Minibinder designs against a CHC2-type zinc finger protein

The target was the zinc finger CHC2-type domain-containing protein of a Gammaproteobacteria bacterium, possibly just one domain of it.

Target sequence: MSLAPIPQEFINELLARVDIVQLIDARVPLRKKGKNYIACCPFHAEKTPSFTVTPEKQFYYCFGCSVGGNALSFLMEYEKLSFVEAVYTSSATSKTSRI

Starting binder sequence: PEILSVEELSENRYRVTVQLDDRVYEDTVTLVRIQYGDRKRVIRIHLGLPDEDIDLRMEYASFVFDFAQELLRQQ

Predicted complex (target, then binder):
């Protein structure tokens, strides 16, 4: 068993199998706006939604506090997970079975 | 999109020039990272976002974020 850094190819395949919109919406209710989704940011207090998720890039960014990232980044920040824990959590919805 | 140039101004501060469609943007990017175990991650980038529609702003942000993560993959 290797504990060396997780290969980037494995991370890319995992991210390709996970839908960031569904993953975030399960935790922070999103509202569709154009081709993006918006909400009030879960990482800072605000009344006007500036937390934006784009399915096209599988990316989120908050125009209010400048936080951003992919699905793994969201899990690590929102659920306070380590990188490895976030990989396990995202893999629960993935068909990836080998390393 | 394309990175035309990168200049390190100080630790975690870069001047980047980005071509997006037929326009060129120059921005000072400040990286804010948190170390998770033995990995460094970029969690915030303070951008001087273009005064454009939301779709272009998201394309710009995602591109700069991906570039910044690649810069920091070296540990």
């Amino acid at each position: 068993m290797s504990l060396a850094p997780i290969p980037q190819e494995f991370i890319n395949e995992l991210l390709a199998r996970v839908d960031i919109v569904q993953l975030i919406d399960a935790r922070v209710p999103l509202r569709k706006k154009g081709k993006n989704y918006i909400a009030c940011c879960p990482f800072h207090a605000e009344k006007t939604p500036s937390f934006t998720v784009t399915p096209e890039k599988q990316f989120y960014y908050c125009f209010g506090c400048s936080v951003g990232g992919n699905a793994l980044s969201f899990l690590m920040e929102y659920e306070k997970l380590s990188f490895v824990e976030a990989v396990y959590t995202s893999s629960a919805t993935s068909k990836t079975s080998r390393i | 999109p394309e990175i035309l140039s990168v200049e390190e101004l100080s630790e975690n501060r870069y001047r980047v020039t980005v071509q997006l469609d037929d326009r060129v943007y120059e921005d000072t990017v400040t990286l804010v990272r948190i170390q998770y175990g033995d990995r460094k991650r970029v969690i915030r980038i303070h951008l001087g976002l273009p005064d454009e529609d939301i779709d272009l702003r998201m394309e710009y942000a995602s591109f700069v974020f991906d570039f910044a993560q690649e810069l920091l993959r070296q540990q």

None of these binders was made or tested, and all structures and binding effects are predictions.

The first design made the change G48I in a binder loop, where Gly48 had no steady target contact. The variant was predicted to bind far better than the starting sequence and became the parent sequence for further changes. Ile48 only grazed target Tyr61 and Ser66, but the binder shifted. Its fourth strand slid by two residues, so that Leu47 replaced Ile45 in hydrogen bonding to target Tyr61 and Ser66, and Ile45 replaced Ile43 opposite target Gly68. Binder Ile34 reached target Phe83, and binder Tyr36 packed against target Pro5 and hydrogen bonded to the Ile6 backbone. The gain probably came from this new alignment, perhaps favored by a stiffer loop.

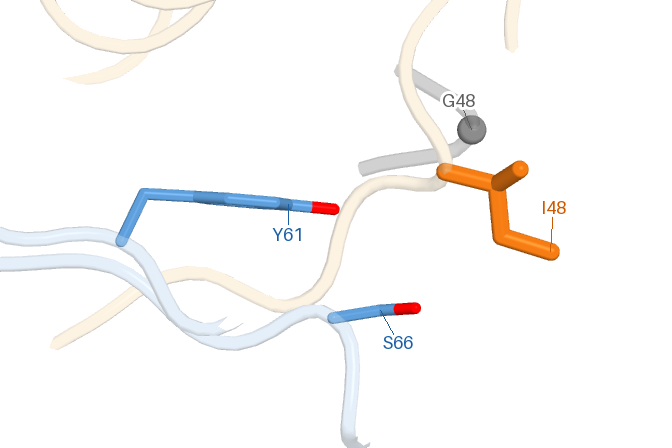
G48I near target Tyr61 and Ser66, with the old binder laid onto the new pose, the old side chain gray, the new one orange and target residues blue. Here and below, any dashes link polar atoms that lie close in one sampled model; a bond that most other predictions lack is treated as absent in the text.

Q35E changed a residue in the binder's third strand that had no steady target contact. According to the prediction, the variant bound far worse than the parent sequence. Glu35 made no contact either, while binder Arg41 lost its packing against target Ile11. These small differences did not explain so large a loss.

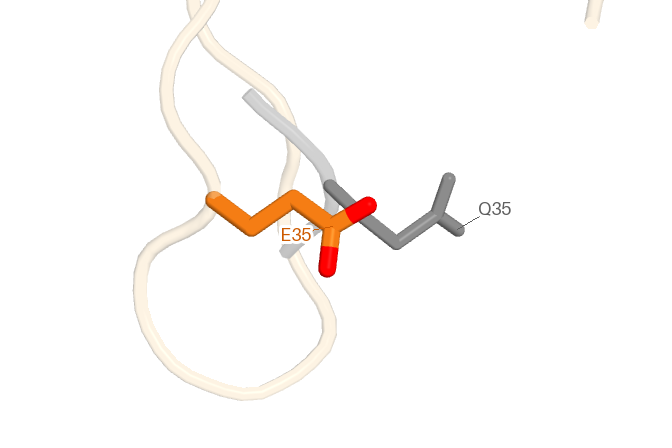
Q35E, with the old binder laid onto the new pose and no target residue close enough to draw.

R39P replaced a fourth-strand arginine that had no steady hold on the target. The predicted consequence for complex formation was a loss. Pro39 packed against target Phe83, but the binder moved partway back to its starting alignment, and Ile34 and Tyr36 lost their new contacts. Proline's constrained backbone may have suited the parent's pose poorly.

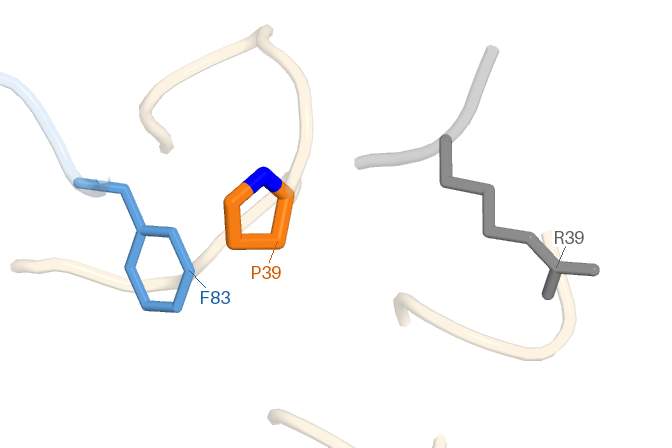
R39P beside target Phe83, with the old binder laid onto the new pose.

In R41Y+L47D+S62A, binder Arg41 had hydrogen bonded to target Gln8 and touched Ile11 and Phe83. Binder Leu47 had made backbone hydrogen bonds to target Tyr61 and Ser66, and Ser62, in the binder's helix, had rested against target Lys57 and Phe59. The variant was expected to bind far worse. Ala62 kept its contacts, but Tyr41 and Asp47 made none, and the strand slipped back. Aspartate favors strands poorly and may have disturbed the pairing, though the changes were not separated.

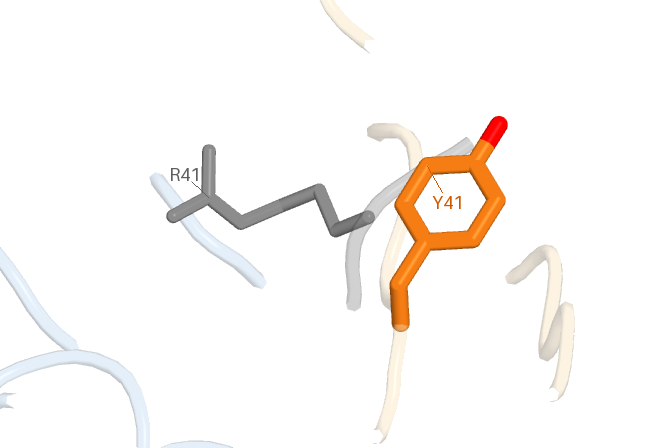
R41Y, with the old binder laid onto the new pose and no target residue within drawing range.

R41P+L47V+I48V changed the same arginine and leucine, along with Ile48, which lay loosely against target Tyr61 and Ser66. The prediction put its binding far below the parent's. Pro41 and Val48 had no steady contacts, and Val47 touched target Tyr61 without the backbone hydrogen bonds. Binder Ile34 and Tyr36 lost their hold on target Phe83, Pro5 and Ile6, so the interface probably weakened at both ends of the strand.

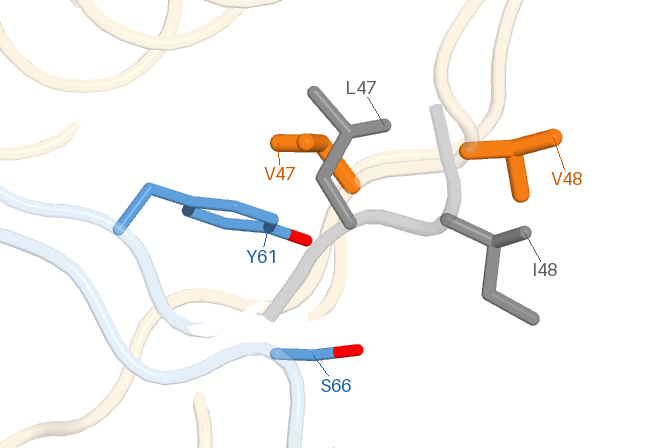
L47V and I48V near target Tyr61 and Ser66.

I45V+L47I altered two strand-pairing residues of the binder: Ile45, bonded to the backbone of target Gly68, and Leu47, bonded to target Tyr61 and Ser66. The computed effect on complex formation was a large loss. Val45 took over the bonds to target Tyr61 and Ser66, leaving Ile47 only packed against Tyr61. The starting alignment had returned, suggesting that even conservative changes could tip the strand between registers.

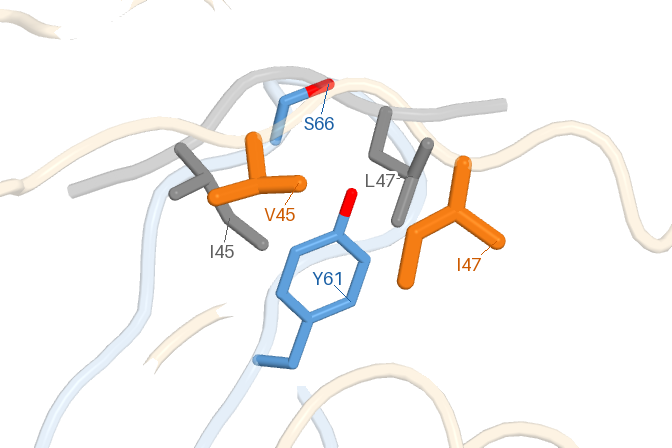
I45V and L47I near target Tyr61 and Ser66, with the old binder laid onto the new pose.

L47N+R57K+A68L changed Leu47, with its bonds to target Tyr61 and Ser66, and two binder helix residues: Arg57, which lay against target Phe63, and Ala68, which had no steady contact. The variant was predicted to bind far worse. Binder Lys57 still reached target Phe63, while Leu68 and Asn47 made no steady contacts. The lost strand bonds were a plausible cause, but their share was not isolated.

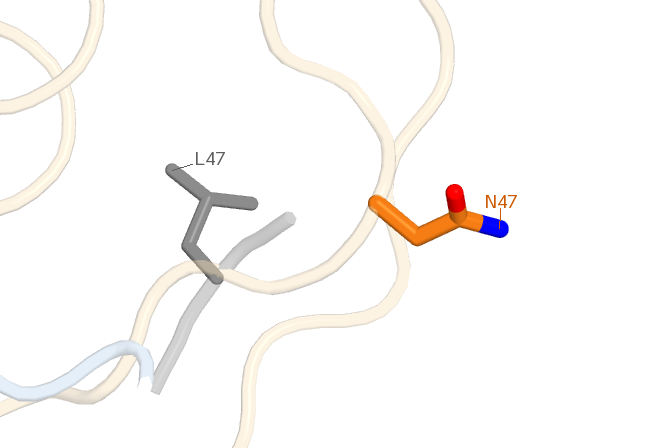
L47N, with the old binder laid onto the new pose and no target residue near enough to show.

I48L+R57M replaced binder Ile48, lightly touching target Tyr61 and Ser66, and binder Arg57, packed against target Phe63. According to the prediction, binding was far worse than the parent's. Met57 kept its contact, but Leu48 had none, and binder Tyr36 returned to target Glu77 as the pose shifted. Isoleucine's branching near the backbone may have helped set the parent's alignment, though either change could have been responsible.

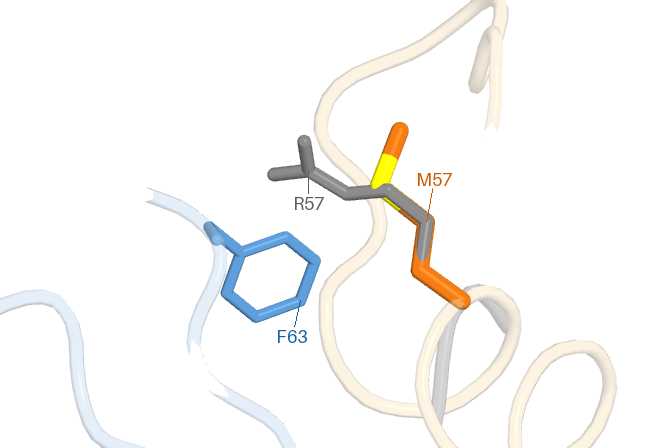
R57M beside target Phe63.

L49Q changed a binder loop leucine that packed against target Tyr61 and Phe63. The predicted result was a large loss in complex formation. Gln49 kept only the Phe63 contact, the pose shifted, and binder Ile34 and Tyr36 left their earlier partners. A polar amide was probably a poor substitute for leucine against two aromatic rings.

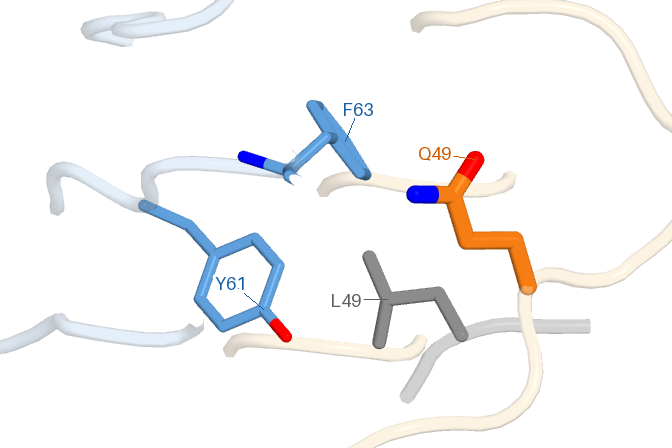
L49Q with target Tyr61 and Phe63.

L49V+I54N+S62N changed that leucine again, together with binder helix residues Ile54, against target Phe63, and Ser62, against target Lys57 and Phe59. The variant was expected to bind worse. All three new residues kept those partners, but binder Asp55 lost its salt bridge to target Lys35, and binder Glu59 left target Lys57. The helix may have sat less snugly, with no single change clearly responsible.

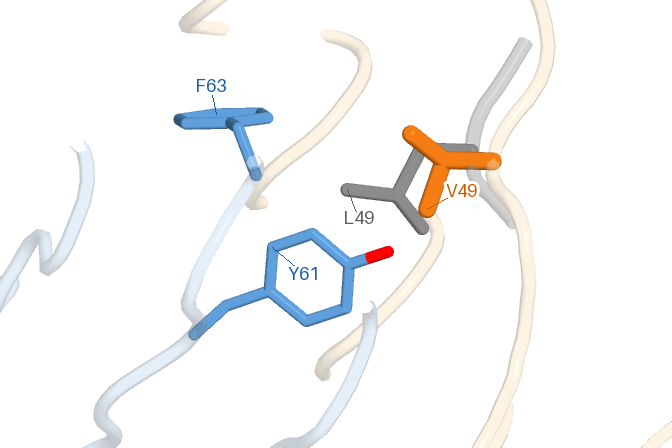
L49V with target Tyr61 and Phe63.

A61E+F65T+R73H lay entirely in the binder's helix. Ala61 had touched target Phe59, Phe65 had covered target Phe59, Gly69 and Asn70, and Arg73 had just reached target Gln8. By the prediction, the variant bound far worse, and it could not be placed reliably on the target. Adding a charge and removing a ring beside target Phe59 may have spoiled a hydrophobic patch, but there were no dependable contacts to check.

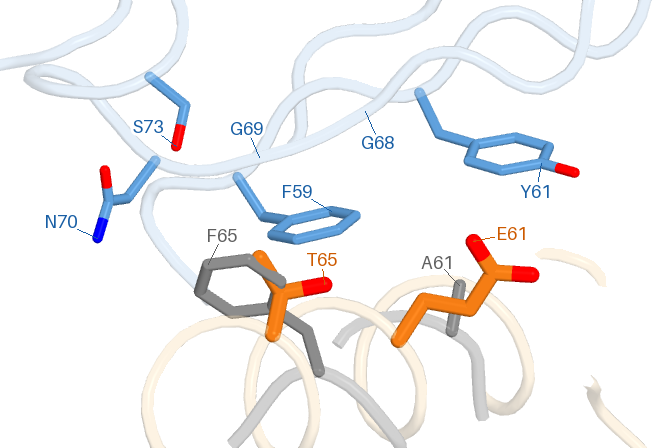
F65T and A61E near target Phe59, Tyr61, Gly69 and Asn70.

Q35E+I43L combined the change at the non-contacting Gln35 with one at fourth-strand Ile43, which touched target Met76 and hydrogen bonded through its backbone to target Ser73. The computed consequence for complex formation was a gain, and this became the parent sequence. Leu43 kept both contacts and Glu35 still had none. Binder Ile34, Arg39 and Arg44 gained packing against target Met76, Pro5 and Val67, respectively. Since Q35E alone had fared badly, the benefit probably came from leucine, whose shape may have let its neighbors settle closer.

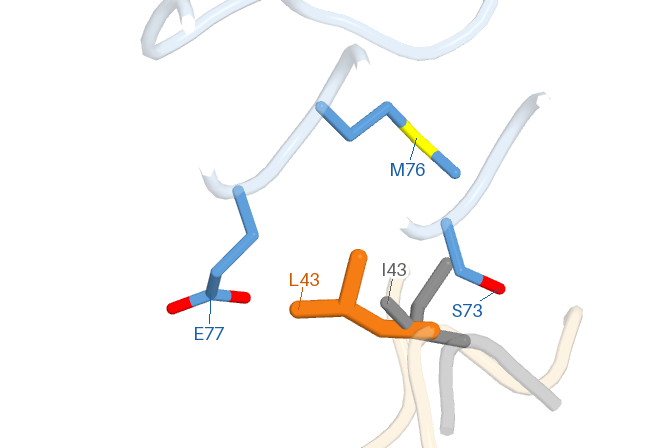
I43L with target Ser73, Met76 and Glu77.

L43I+M58S+S62A reversed the change at Leu43, beside target Ser73 and Met76, and shortened two binder helix residues. Met58 had spanned target Thr52, Thr54, Tyr61 and Phe63, and Ser62 had touched target Lys57 and Phe59. The variant was predicted to bind far worse than the new parent, with no trustworthy bound arrangement. Serine could hardly fill the space of methionine, a plausible cause that was not tested alone.

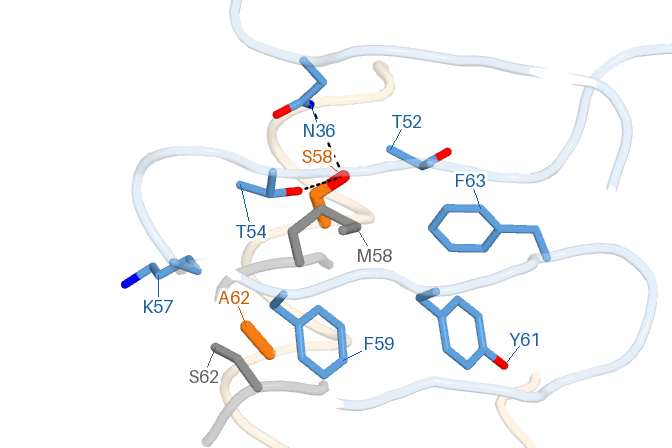
M58S and S62A near target Thr52, Thr54, Lys57, Phe59, Tyr61 and Phe63.

L43I+R44Q+F65Y paired the same reversal with changes at binder Arg44, which touched target Val67 and formed a salt bridge with Glu77, and binder Phe65, over target Phe59, Gly69 and Asn70. According to the prediction, it bound far worse. Ile43 and Tyr65 kept their partners. Gln44 stayed against target Val67 and hydrogen bonded to Tyr60, but the salt bridge was gone. Both the lost charge and the return of isoleucine may have contributed.

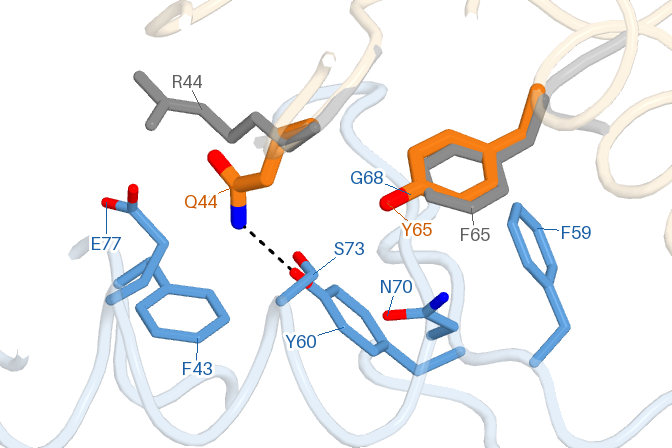
F65Y and R44Q near target Phe59, Tyr60, Asn70 and Glu77.

In Y36P+R44K+L49P, binder Tyr36 had packed against target Pro5, Ile6 and Phe83 and hydrogen bonded to the Ile6 backbone. Binder Arg44 had held target Val67 and Glu77, and Leu49 had touched target Tyr61 and Phe63. The predicted effect on complex formation was a large loss. Neither proline made steady contact, and Lys44 only brushed target Cys65 and Ser66. The prolines probably removed two anchors, so the result said little about lysine itself.

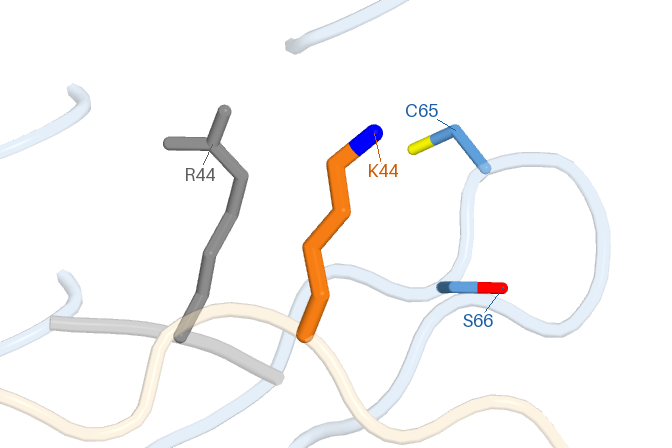
R44K near target Cys65 and Ser66, with the old binder laid onto the new pose.

V42R changed a fourth-strand valine with no steady target contact. The variant was expected to bind far worse. Arg42 formed a salt bridge with target Glu77, but the strand slid toward its starting register, and binder Ile34 and Tyr36 lost packing. The new charge pair may have drawn the binder into the less favorable alignment.

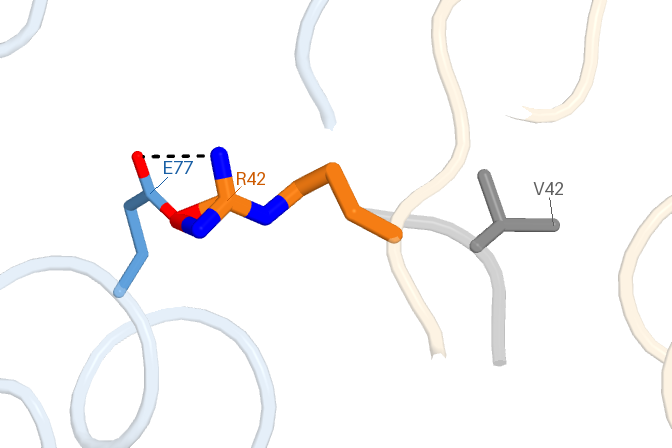
V42R beside target Glu77, with the old binder laid onto the new pose.

D55L+F65M replaced two binder helix residues: Asp55, which formed a salt bridge with target Lys35, and Phe65, which covered target Phe59, Gly69 and Asn70. The prediction indicated far worse binding and left the binder's placement uncertain. Losing a charge pair and an aromatic ring together may have loosened the helix at two points.

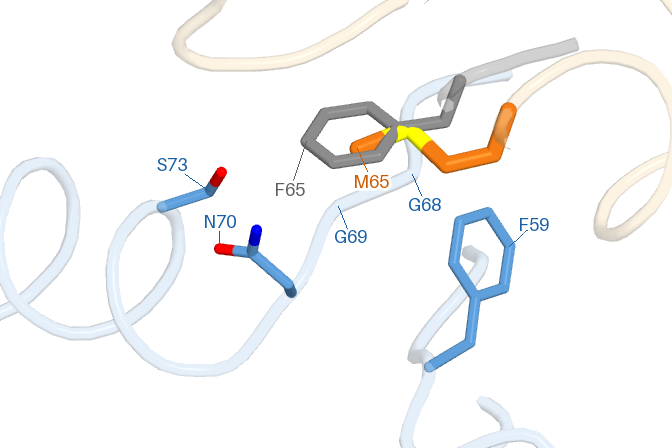
F65M near target Phe59, Gly69 and Asn70.

L43A+E59P+F65Y changed binder Leu43, at target Ser73 and Met76, binder Glu59, against target Lys57, and binder Phe65, over target Phe59, Gly69 and Asn70. The computed consequence was a large loss in complex formation, again without a reliable pose. Proline may have distorted the helix, and alanine offered target Met76 little surface, but neither explanation could be confirmed.

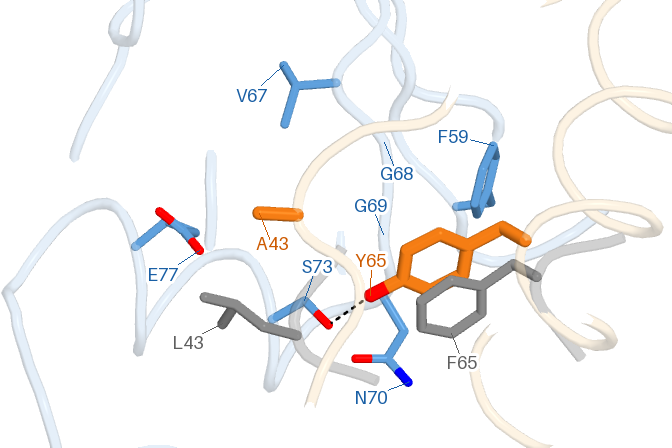
F65Y and L43A near target Phe59, Gly69, Asn70, Ser73 and Glu77.

D22G+R44K+I54R changed binder Asp22, a loop residue without steady contact, Arg44, at target Val67 and Glu77, and Ile54, against target Phe63. The variant was predicted to bind better, and all three changes were kept. Gly22 made no contact, while Lys44 retained its partners and salt bridge and also packed against target Glu77. Arg54 stayed on target Phe63 and added a hydrogen bond to Thr52. Binder Leu49 traded target Phe63 for a backbone hydrogen bond to Tyr61, and binder Asp51 reached Phe63. The added bonds may explain the gain, though no change could be credited alone.

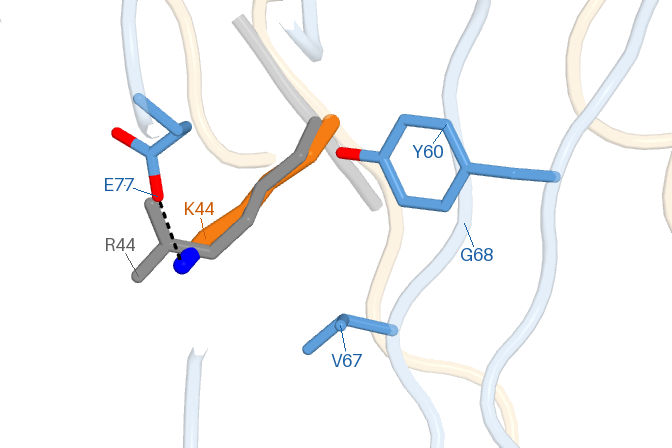
R44K with target Tyr60, Val67, Gly68 and Glu77.

That design was the best overall, carrying D22G+Q35E+I43L+R44K+G48I+I54R. It had a confidently modelled interface and was predicted to bind far better than the starting sequence.

Final binder sequence: PEILSVEELSENRYRVTVQLDGRVYEDTVTLVRIEYGDRKRVLKIHLILPDEDRDLRMEYASFVFDFAQELLRQQ

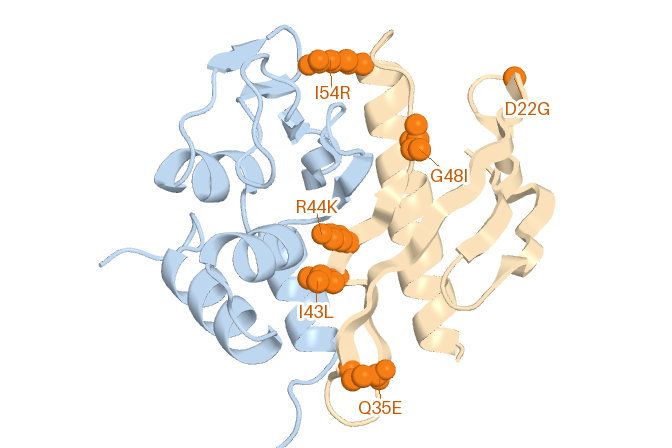
The final complex, with the target pale blue, the binder pale orange and side chains that differ from the start as orange spheres.

Against this target, the predictions favored a binder strand held in one particular register, with Ile45 paired to target Gly68 and Leu47 to target Ser66 and Tyr61. Isoleucine at binder position 48 promoted that register despite little contact of its own. The register also brought binder Ile34, Tyr36 and Leu43 onto the hydrophobic surface of target Pro5, Ile6, Met76 and Phe83, with binder Arg41 bonding to target Gln8. Leucine at binder position 49 suited target Tyr61, and a positive side chain at binder position 44 suited target Glu77.

On the binder's helix, the favored designs kept a long hydrophobic Met58, a small Ala61 and an aromatic Phe65 against the face bearing target Phe59, Tyr61 and Phe63, with Asp55 near target Lys35 and arginine accepted at position 54. These preferences were less certain because they came from combined changes. The predictions disfavored prolines in the contacting segments, polar residues at binder positions 47 and 49, shrinking the helix's large hydrophobic side chains, and any new contact, even a salt bridge, that came at the cost of the strand's register.